# Minibinder mutations against a corrinoid adenosyltransferase

The target was a corrinoid adenosyltransferase from Mycoplasmatota.

Target sequence: MKKNPLKTALVGGETTKTDERINFFGTVDELSCFVMELTHHLKDDKTIQTLKTVVNTLSKIMGKVAGANVDFGESQVNEILALIEKEKAQTIPEKGFVTPGITLLGAKTHIVRAITRRAELAYAQVFAKYQGDELIFSYLNKLSSYFYYLALKFDQQN

Starting binder sequence: GLTAAEFQNMMEIAQMLVDLLKDGYLSPMIINPVKMILDSLQEEYGTLTPEEQRYFDRKKAEFEREVRRAERELRRAAQ

Modelled complex:
């Protein structure tokens, strides 16, 4: 009888630490913490609520990867797409190369953007090994775009 | 209904998350995903075998104790 690595992977052993899903959970945990840290630097209640909704959606994504029945799908992808357009409309297109993160908020938001990119790459490993969800890919990809425009807005408005 | 494989997978992931929470490798941010797994399994409880139900009941009690312990430590640190 062959062992199923998932059925024998209990915490306290080496196999748990190398599970692609555990690495993804760790990256999303880190991302969620930095998003919450960013909210403490903001005064705009609408943006703070948006970021708290993002953290809640990230929790749902982790639950879905674990097999839980959660309310995540196209509606969250459409919501982040709308948020990208909203933030993009409040920015002026940059001509040529501009140093990113020239403000504290811009810099902190670019850190969150970069971690979002790492979370997307970590999910790629999960997707390659397990039956994955393309909507999770789409959400993480668009989330990094959202943080890009948010950071650009912060740099342009102070 | 959950298949036996789906039930086993969800229980294994919940166990891994709780153990990593206990060891400090993951922050308390993972408490909600653990609760989502337990809630999803509770919704399917009637479709589980009697043996799966007994296993789930025991592990749920264990996981809930560990979650409460983590929450108490957060409150204590805030004092």
């Amino acid at each position: 009888m062959k062992k199923n690595p998932l059925k024998t992977a209990l915490v306290g052993g080496e196999t748990t630490k190398t599970d692609e899903r555990i690495n993804f959970f760790g990256t999303v945990d880190e991302l969620s913490c930095f998003v919450m840290e960013l909210t403490h630097h903001l005064k705009d209640d609408k943006t703070i609520q948006t970021l708290k909704t993002v953290v809640n959606t990230l929790s749902k994504i982790m639950g879905k990867v674990a097999g839980a029945n959660v309310d995540f799908g196209e509606s969250q992808v459409n919501e982040i797409l709308a948020l990208i357009e909203k933030e993009k409309a409040q920015t002026i297109p940059e001509k040529g190369f501009v140093t990113p993160g020239i403000t504290l908020l811009g810099a902190k938001t670019h850190i969150v953007r970069a971690i979002t990119r790492r979370a997307e790459l970590a999910y790629a490993q999960v997707f390659a090994k397990y039956q994955g969800d393309e909507l999770i890919f789409s959400y993480l990809n668009k989330l990094s775009s959202y943080f890009y425009y948010l950071a650009l807005k912060f740099d342009q408005q102070n | 209904g959950l298949t036996a494989a789906e039930f086993q997978n969800m229980m294994e992931i919940a166990q891994m998350l709780v153990d990593l929470l206990k060891d400090g490798y993951l922050s308390p941010m993972i408490i909600n995903p653990v609760k989502m797994i337990l809630d999803s399994l509770q919704e399917e409880y009637g479709t589980l075998t009697p043996e799966e139900q007994r296993y789930f009941d025991r592990k749920k009690a264990e996981f809930e104790r560990e979650v409460r312990r983590a929450e108490r430590e957060l409150r204590r640190a805030a004092q």

All structures and binding effects described here are computed predictions, not measurements.

## E12D/I37F

In the starting design, our initial baseline, binder E12 in helix 1 lay against target K7, and I37 in helix 2 against target A66. In our computational screen, E12D/I37F was predicted to weaken binding sharply. The variant could not be placed reliably on the target. A rigid phenyl ring may be too bulky beside A66, but the shortened acid came with it, so neither mutation could be singled out.

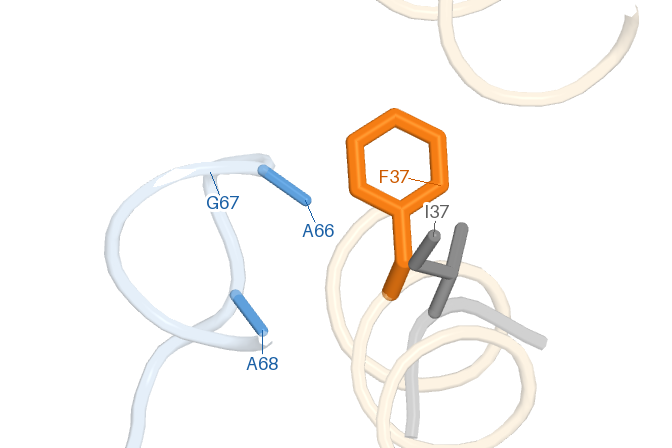
I37F near target A66, G67 and A68, with the old side chain in gray, the new one in orange and target residues in blue. Throughout, dashed lines are the polar contacts of just the one model drawn; only those that persist from model to model count as bonds in the text.

## L17K

Binder L17, in helix 1, rested on the ring of target F25. Following L17K, predicted binding was greatly reduced, and no convincing complex emerged. Leucine and phenylalanine shield each other from water, whereas lysine would probably have brought a charge onto that nonpolar surface with nothing to compensate it.

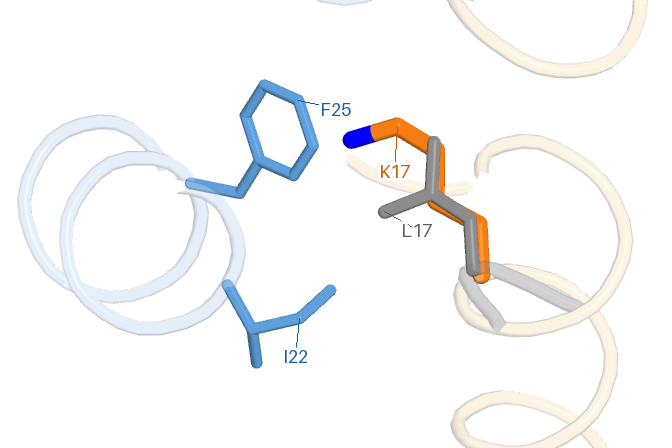
L17K overlaid on the baseline's pose, with target I22 and F25.

## S27K

Binder S27, in the loop between helices 1 and 2, hydrogen-bonded to target D29 through both side chain and backbone. With S27K, the binder was expected to bind less readily. Its position on the target became uncertain. Lysine might seem a natural partner for aspartate, but its long chain probably could not reproduce the close geometry of the serine hydroxyl.

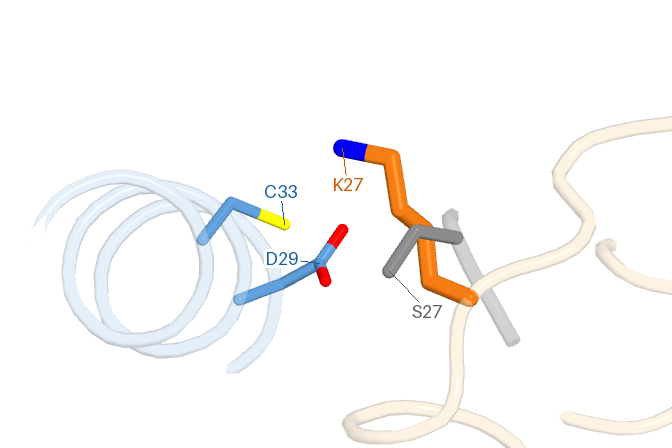
S27K superposed on the baseline's pose, beside target D29 and C33.

## M10E

Binder M10, in helix 1, lay over target G67. Our calculations predicted that M10E would weaken binding. The glutamate still reached G67, so simply keeping the contact was not enough. Glycine presents little but backbone, and covering it with a carboxylate likely cost hydration without supplying a charged partner.

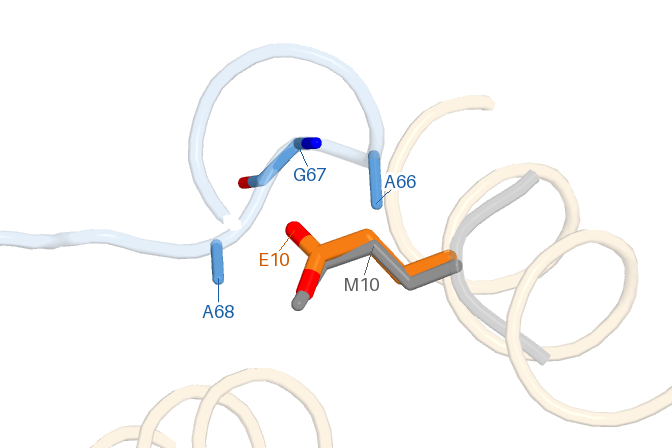
M10E alongside target A66, G67 and A68.

## Y25E

The binder's loop residue Y25 leaned against target K17. Following Y25E, modelled binding was essentially unaltered, and the baseline stayed. The glutamate formed a salt bridge with the same lysine. Exposed ion pairs compete with water, and this one may have done no more than repay the lost aromatic packing.

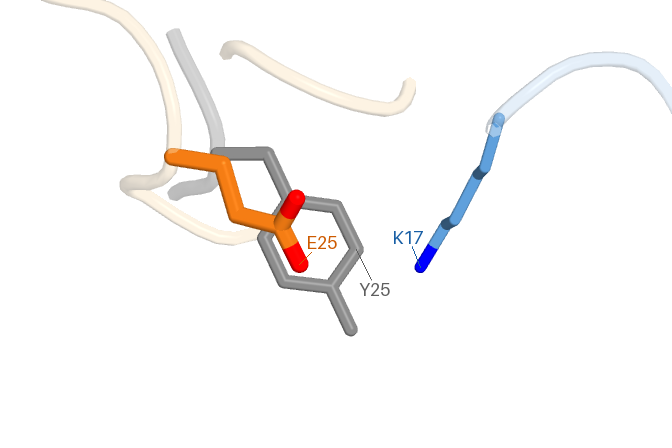
Y25E with target K17.

## Q8N

Binder Q8, in helix 1, had no persistent contact with the target. Carrying Q8N, the binder was predicted to bind about as before. The asparagine only grazed target P5. Shortening an amide at the margin of the interface presumably changed too little to matter, and the mutation was not kept.

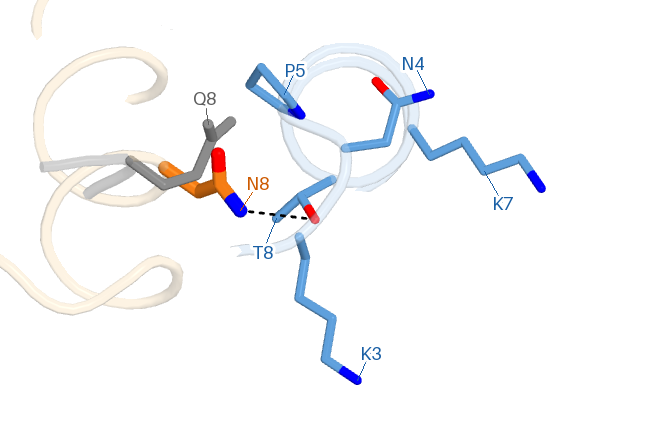
Q8N near target K3, N4, P5, K7 and T8.

## N9S

Binder N9, also in helix 1, made a hydrogen bond to target R21. In the screen, N9S was predicted to leave binding roughly unchanged. Serine preserved the bond, suggesting that either small polar side chain could offer the arginine an acceptor oxygen. The baseline retained N9.

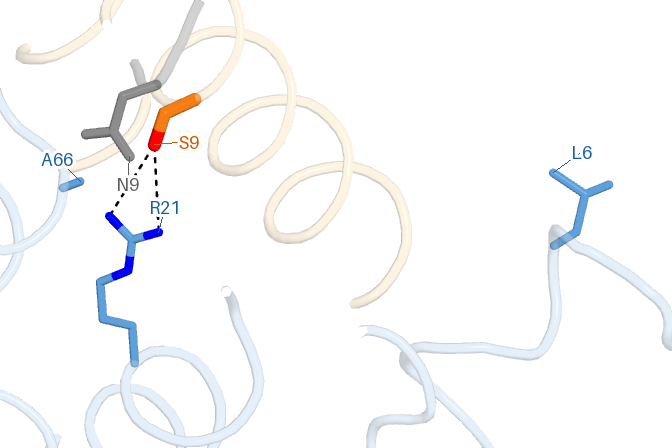
N9S with target L6, R21 and A66.

## M10L/L20V

This variant changed two helix 1 residues, M10 over target G67 and L20 against target I22. Following M10L/L20V, computed binding fell steeply. No dependable binding arrangement was found, although both replacements were hydrophobic. Leucine is less adaptable than methionine, while valine is shorter than leucine and less comfortable in a helix. Either could have spoiled the fit.

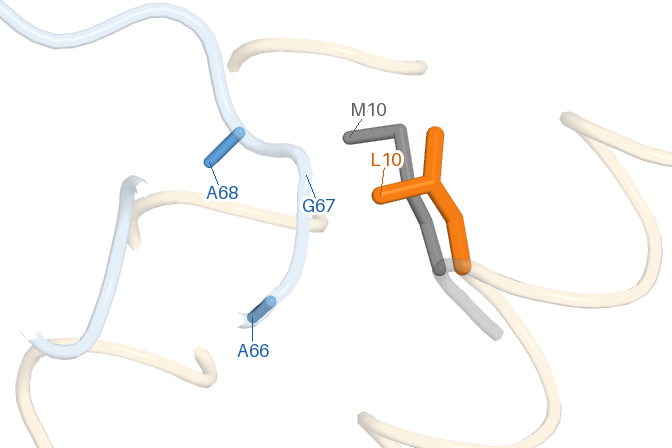
M10L beside target A66, G67 and A68.

## L17N/S40A

Binder L17 contacted target F25, while S40 in helix 2 touched target A68 and hydrogen-bonded to the backbone of N69. With L17N/S40A, the binder was expected to bind far less readily, and it had no well-defined position on the target. A polar amide against F25 would echo the difficulty with L17K. Alanine, however, also removed a hydrogen-bonding hydroxyl, and the two costs could not be separated.

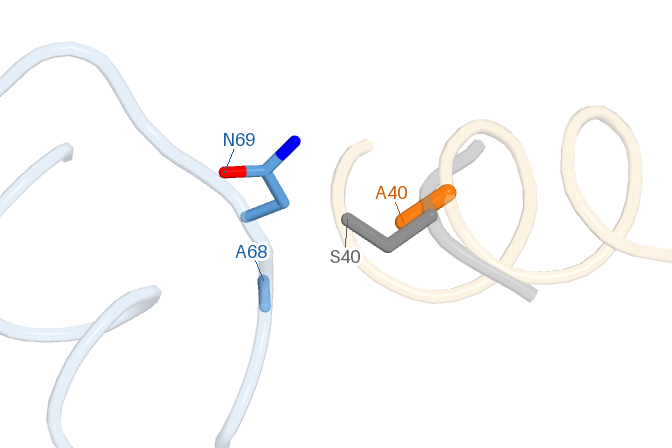
S40A laid onto the baseline's pose, next to target A68 and N69.

## I13K

Binder I13, in helix 1, nestled among target R21, F25 and A66. The screen predicted that I13K would weaken binding severely. The model no longer settled on a credible complex. Lysine probably incurred a double penalty, replacing a compact hydrocarbon against F25 and A66 while bringing positive charge toward R21.

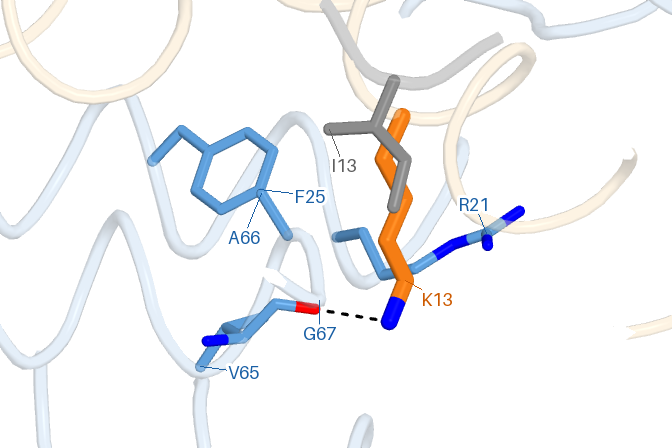
I13K among target R21, F25, V65, A66 and G67.

## L20A/I30Y

Binder L20 packed against target I22, whereas I30 in helix 2 merely brushed target D29. Following L20A/I30Y, predicted binding was reduced, and the binder shifted on the target.

A20 made no lasting contact, and Y30 only skimmed target D29 and M62. Binder M29 picked up target M62 but left target C33 and M36, and binder S27 lost its backbone bond to D29. Alanine was probably too short to reach I22, though the larger ring at position 30 may also have driven the shift.

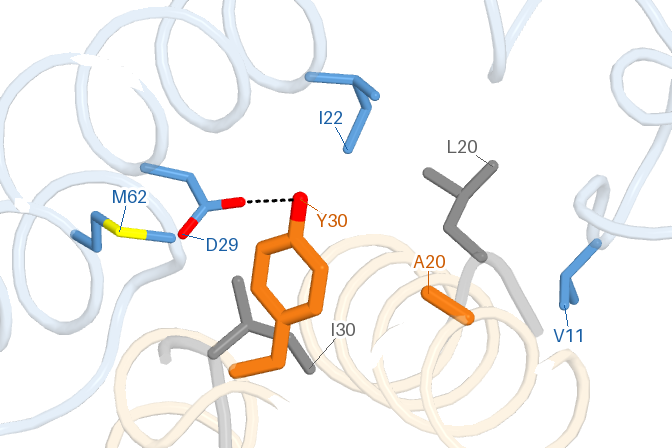
L20A/I30Y with target V11, I22, D29 and M62.

## L17F/M36G

Binder L17 sat on target F25, and binder M36, in helix 2, stretched across target S59, K60 and V70. Bearing L17F/M36G, the binder was predicted to bind much less readily. No trustworthy pose remained. Glycine removed an entire packing side chain and may have loosened the helix, while phenylalanine could have crowded F25. The pair therefore left open whether position 17 tolerates an aromatic ring.

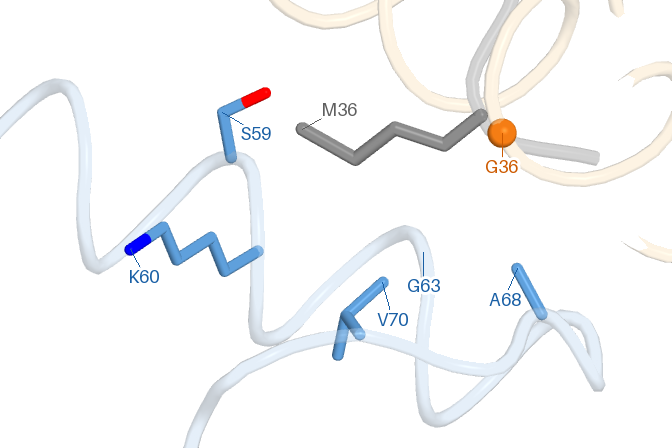
M36G opposite target S59, K60, G63, A68 and V70.

## S27N

This mutation replaced the binder's loop serine, whose side chain and backbone both bonded to target D29. In our screen, S27N was predicted to weaken binding.

Asparagine kept a hydrogen bond to D29, but the backbone bond disappeared. Binder M29 lost target C33 and M36, and binder M36 lost target K60. In helix 1, M16 gained target D19, while E12 formed a salt bridge with target R21 but also approached the like charge of D19. Together with S27K, this suggested that the loop sat best with a small side chain here.

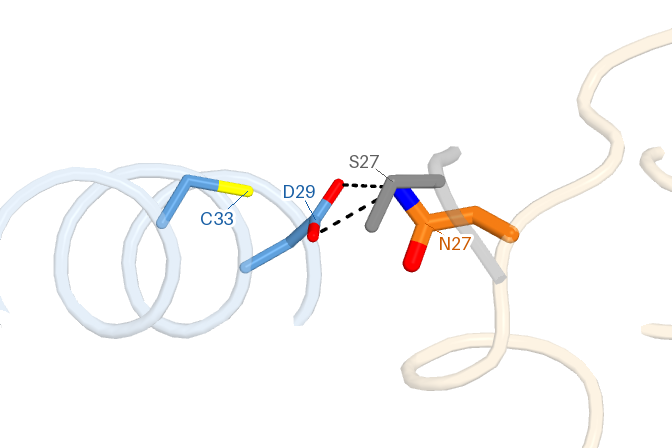
S27N beside target D29 and C33.

## D19V/P33Y

Binder D19, in helix 1, had no regular target partner, while P33 in helix 2 touched target S59 and M62. Following D19V/P33Y, modelled binding was strongly reduced. The variant could not be docked with any certainty. Tyrosine may have been too large and rigid for the space against the target helix, although valine could also have unsettled the binder's own helix 1.

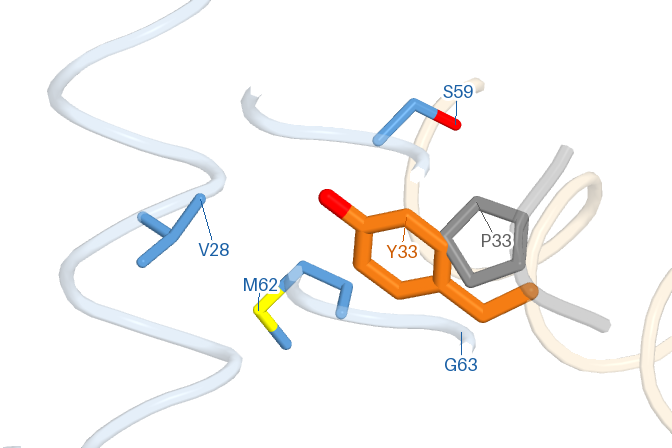
P33Y facing target V28, S59, M62 and G63.

## E12T

Binder E12 lay against target K7, a packing contact despite their opposite charges. With E12T, the binder was expected to bind much as before, so the baseline was unchanged. Threonine made no consistent target contact, implying that the K7 interaction had contributed little.

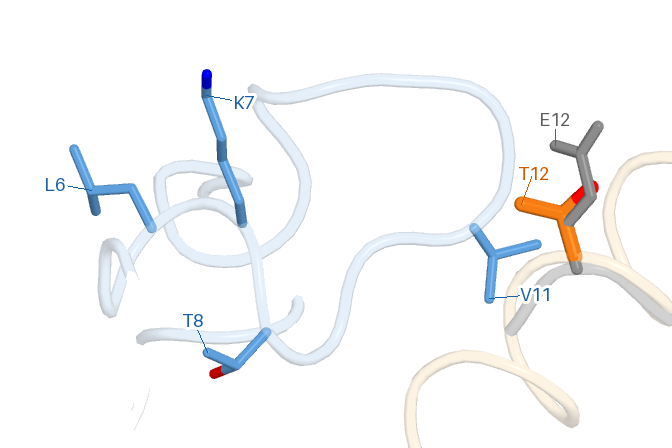
E12T near target L6, K7, T8 and V11.

## E12H

Here histidine replaced the same binder glutamate beside target K7. Our calculations predicted that E12H would leave binding about the same, and it was not adopted. The imidazole made only glancing contact with target E14. The tolerance for both threonine and histidine made I37F the likelier source of trouble in E12D/I37F, though neither of those mutations was tried alone.

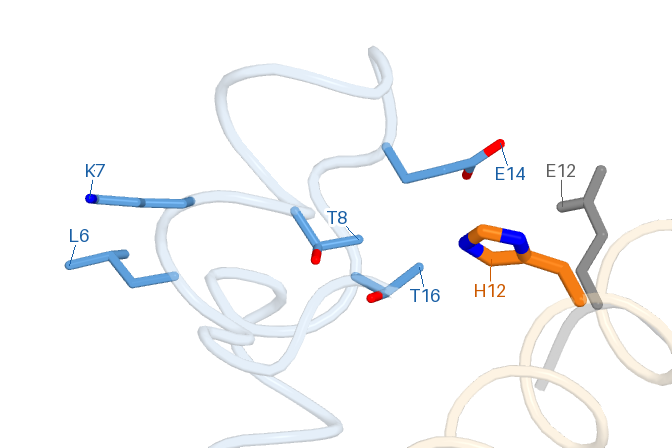
E12H with target L6, K7, T8, E14 and T16.

## V34I/Y55E

Neither binder V34, in helix 2, nor Y55, in helix 3, made sustained contact with the target. Following V34I/Y55E, predicted binding was enhanced, and this variant became the baseline.

The new side chains also stayed clear of the target, but binder I30 now packed against target M62. The effect may have been indirect, through a change in how the binder's helices sat together. The contacts did not establish a mechanism or show which mutation mattered.

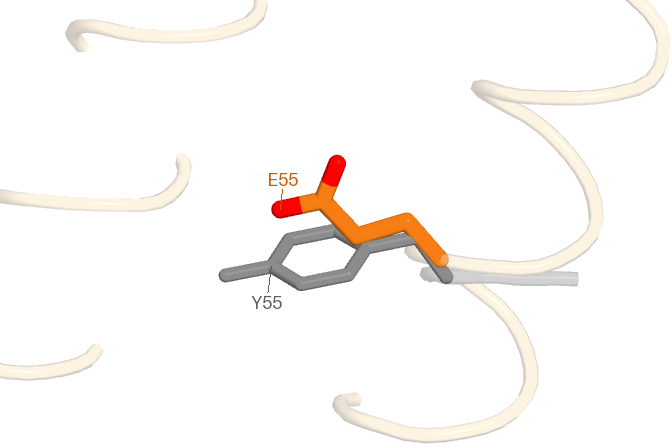
Y55E, with no target residue close enough to be drawn.

## P33L

This mutation was made on the V34I/Y55E baseline, at the helix 2 proline that touched target S59 and M62. With P33L, the binder was predicted to bind far more readily, and the mutation was kept.

Leucine retained target M62 and reached F25, joining binder I13 and L17 around that ring. Binder M16 gained target D19, L17 gained target I22, and Y25 made a hydrogen bond to target D29. Meanwhile, binder S27 gave up its backbone bond to D29, and M29 left target C33 and M36. Those same losses had accompanied less favorable variants, so they were evidently not decisive by themselves.

Leucine probably filled out the hydrophobic center and, by restoring the backbone NH that proline lacks, may have steadied helix 2. The contrast with D19V/P33Y suggested that side-chain shape mattered too, although that variant had a second mutation and a different baseline.

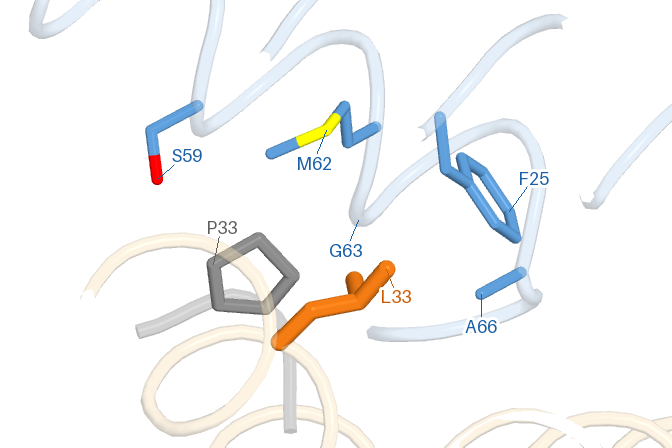
P33L with target F25, S59, M62, G63 and A66.

## The resulting design

The best design carried P33L/V34I/Y55E. It had a confidently modelled interface and was predicted to bind far better than the starting design.

Final binder sequence: GLTAAEFQNMMEIAQMLVDLLKDGYLSPMIINLIKMILDSLQEEYGTLTPEEQREFDRKKAEFEREVRRAERELRRAAQ

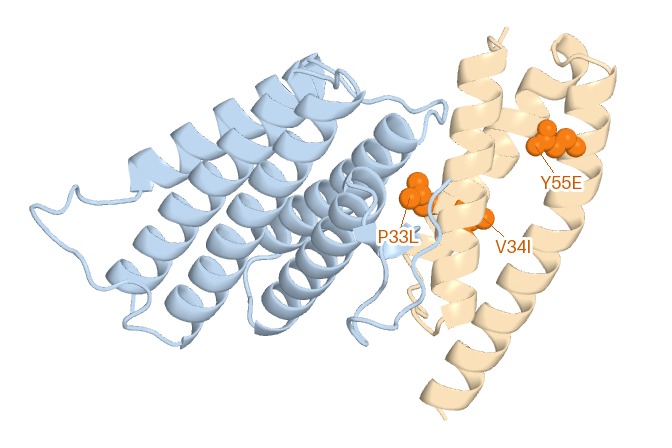
The final complex, with the target in pale blue, the binder in pale orange and the side chains that differ from the start as orange spheres.

## What this target wants from a binder

The predictions favored aliphatic side chains around target F25, supplied by binder I13, L17 and L33. These also reached target A66, I22 and M62, respectively. Leucine at 33 gave the largest predicted gain, while lysine at 13 or 17 was very costly.

Further nonpolar packing surrounded this center. Binder M16 and L20 covered target T16 and I22, and binder M10, M29, M36 and I37 lay along the target stretch from S59 to G67. Methionine was preferred to glutamate at 10. The cases for keeping L20, M36 and I37 rested on their contacts and on paired mutations, so they were less certain.

At the rim, the models favored a small polar residue at 27, where serine bonded to target D29 and outperformed both lysine and asparagine. Binder Y25 also bonded to D29 in the final complex, N32 to target S59, and S40 to the backbone of target N69. Positions 8, 9, 12 and 25 tolerated the single polar substitutions tried on the starting design without benefiting from them.

The predictions argued against putting charge on the nonpolar face and, more tentatively, against shortening its packing residues or placing aromatic rings at 33 and 37. They favored a close hydrophobic fit over added salt bridges, and V34I/Y55E suggested that residues away from the interface were also worth varying.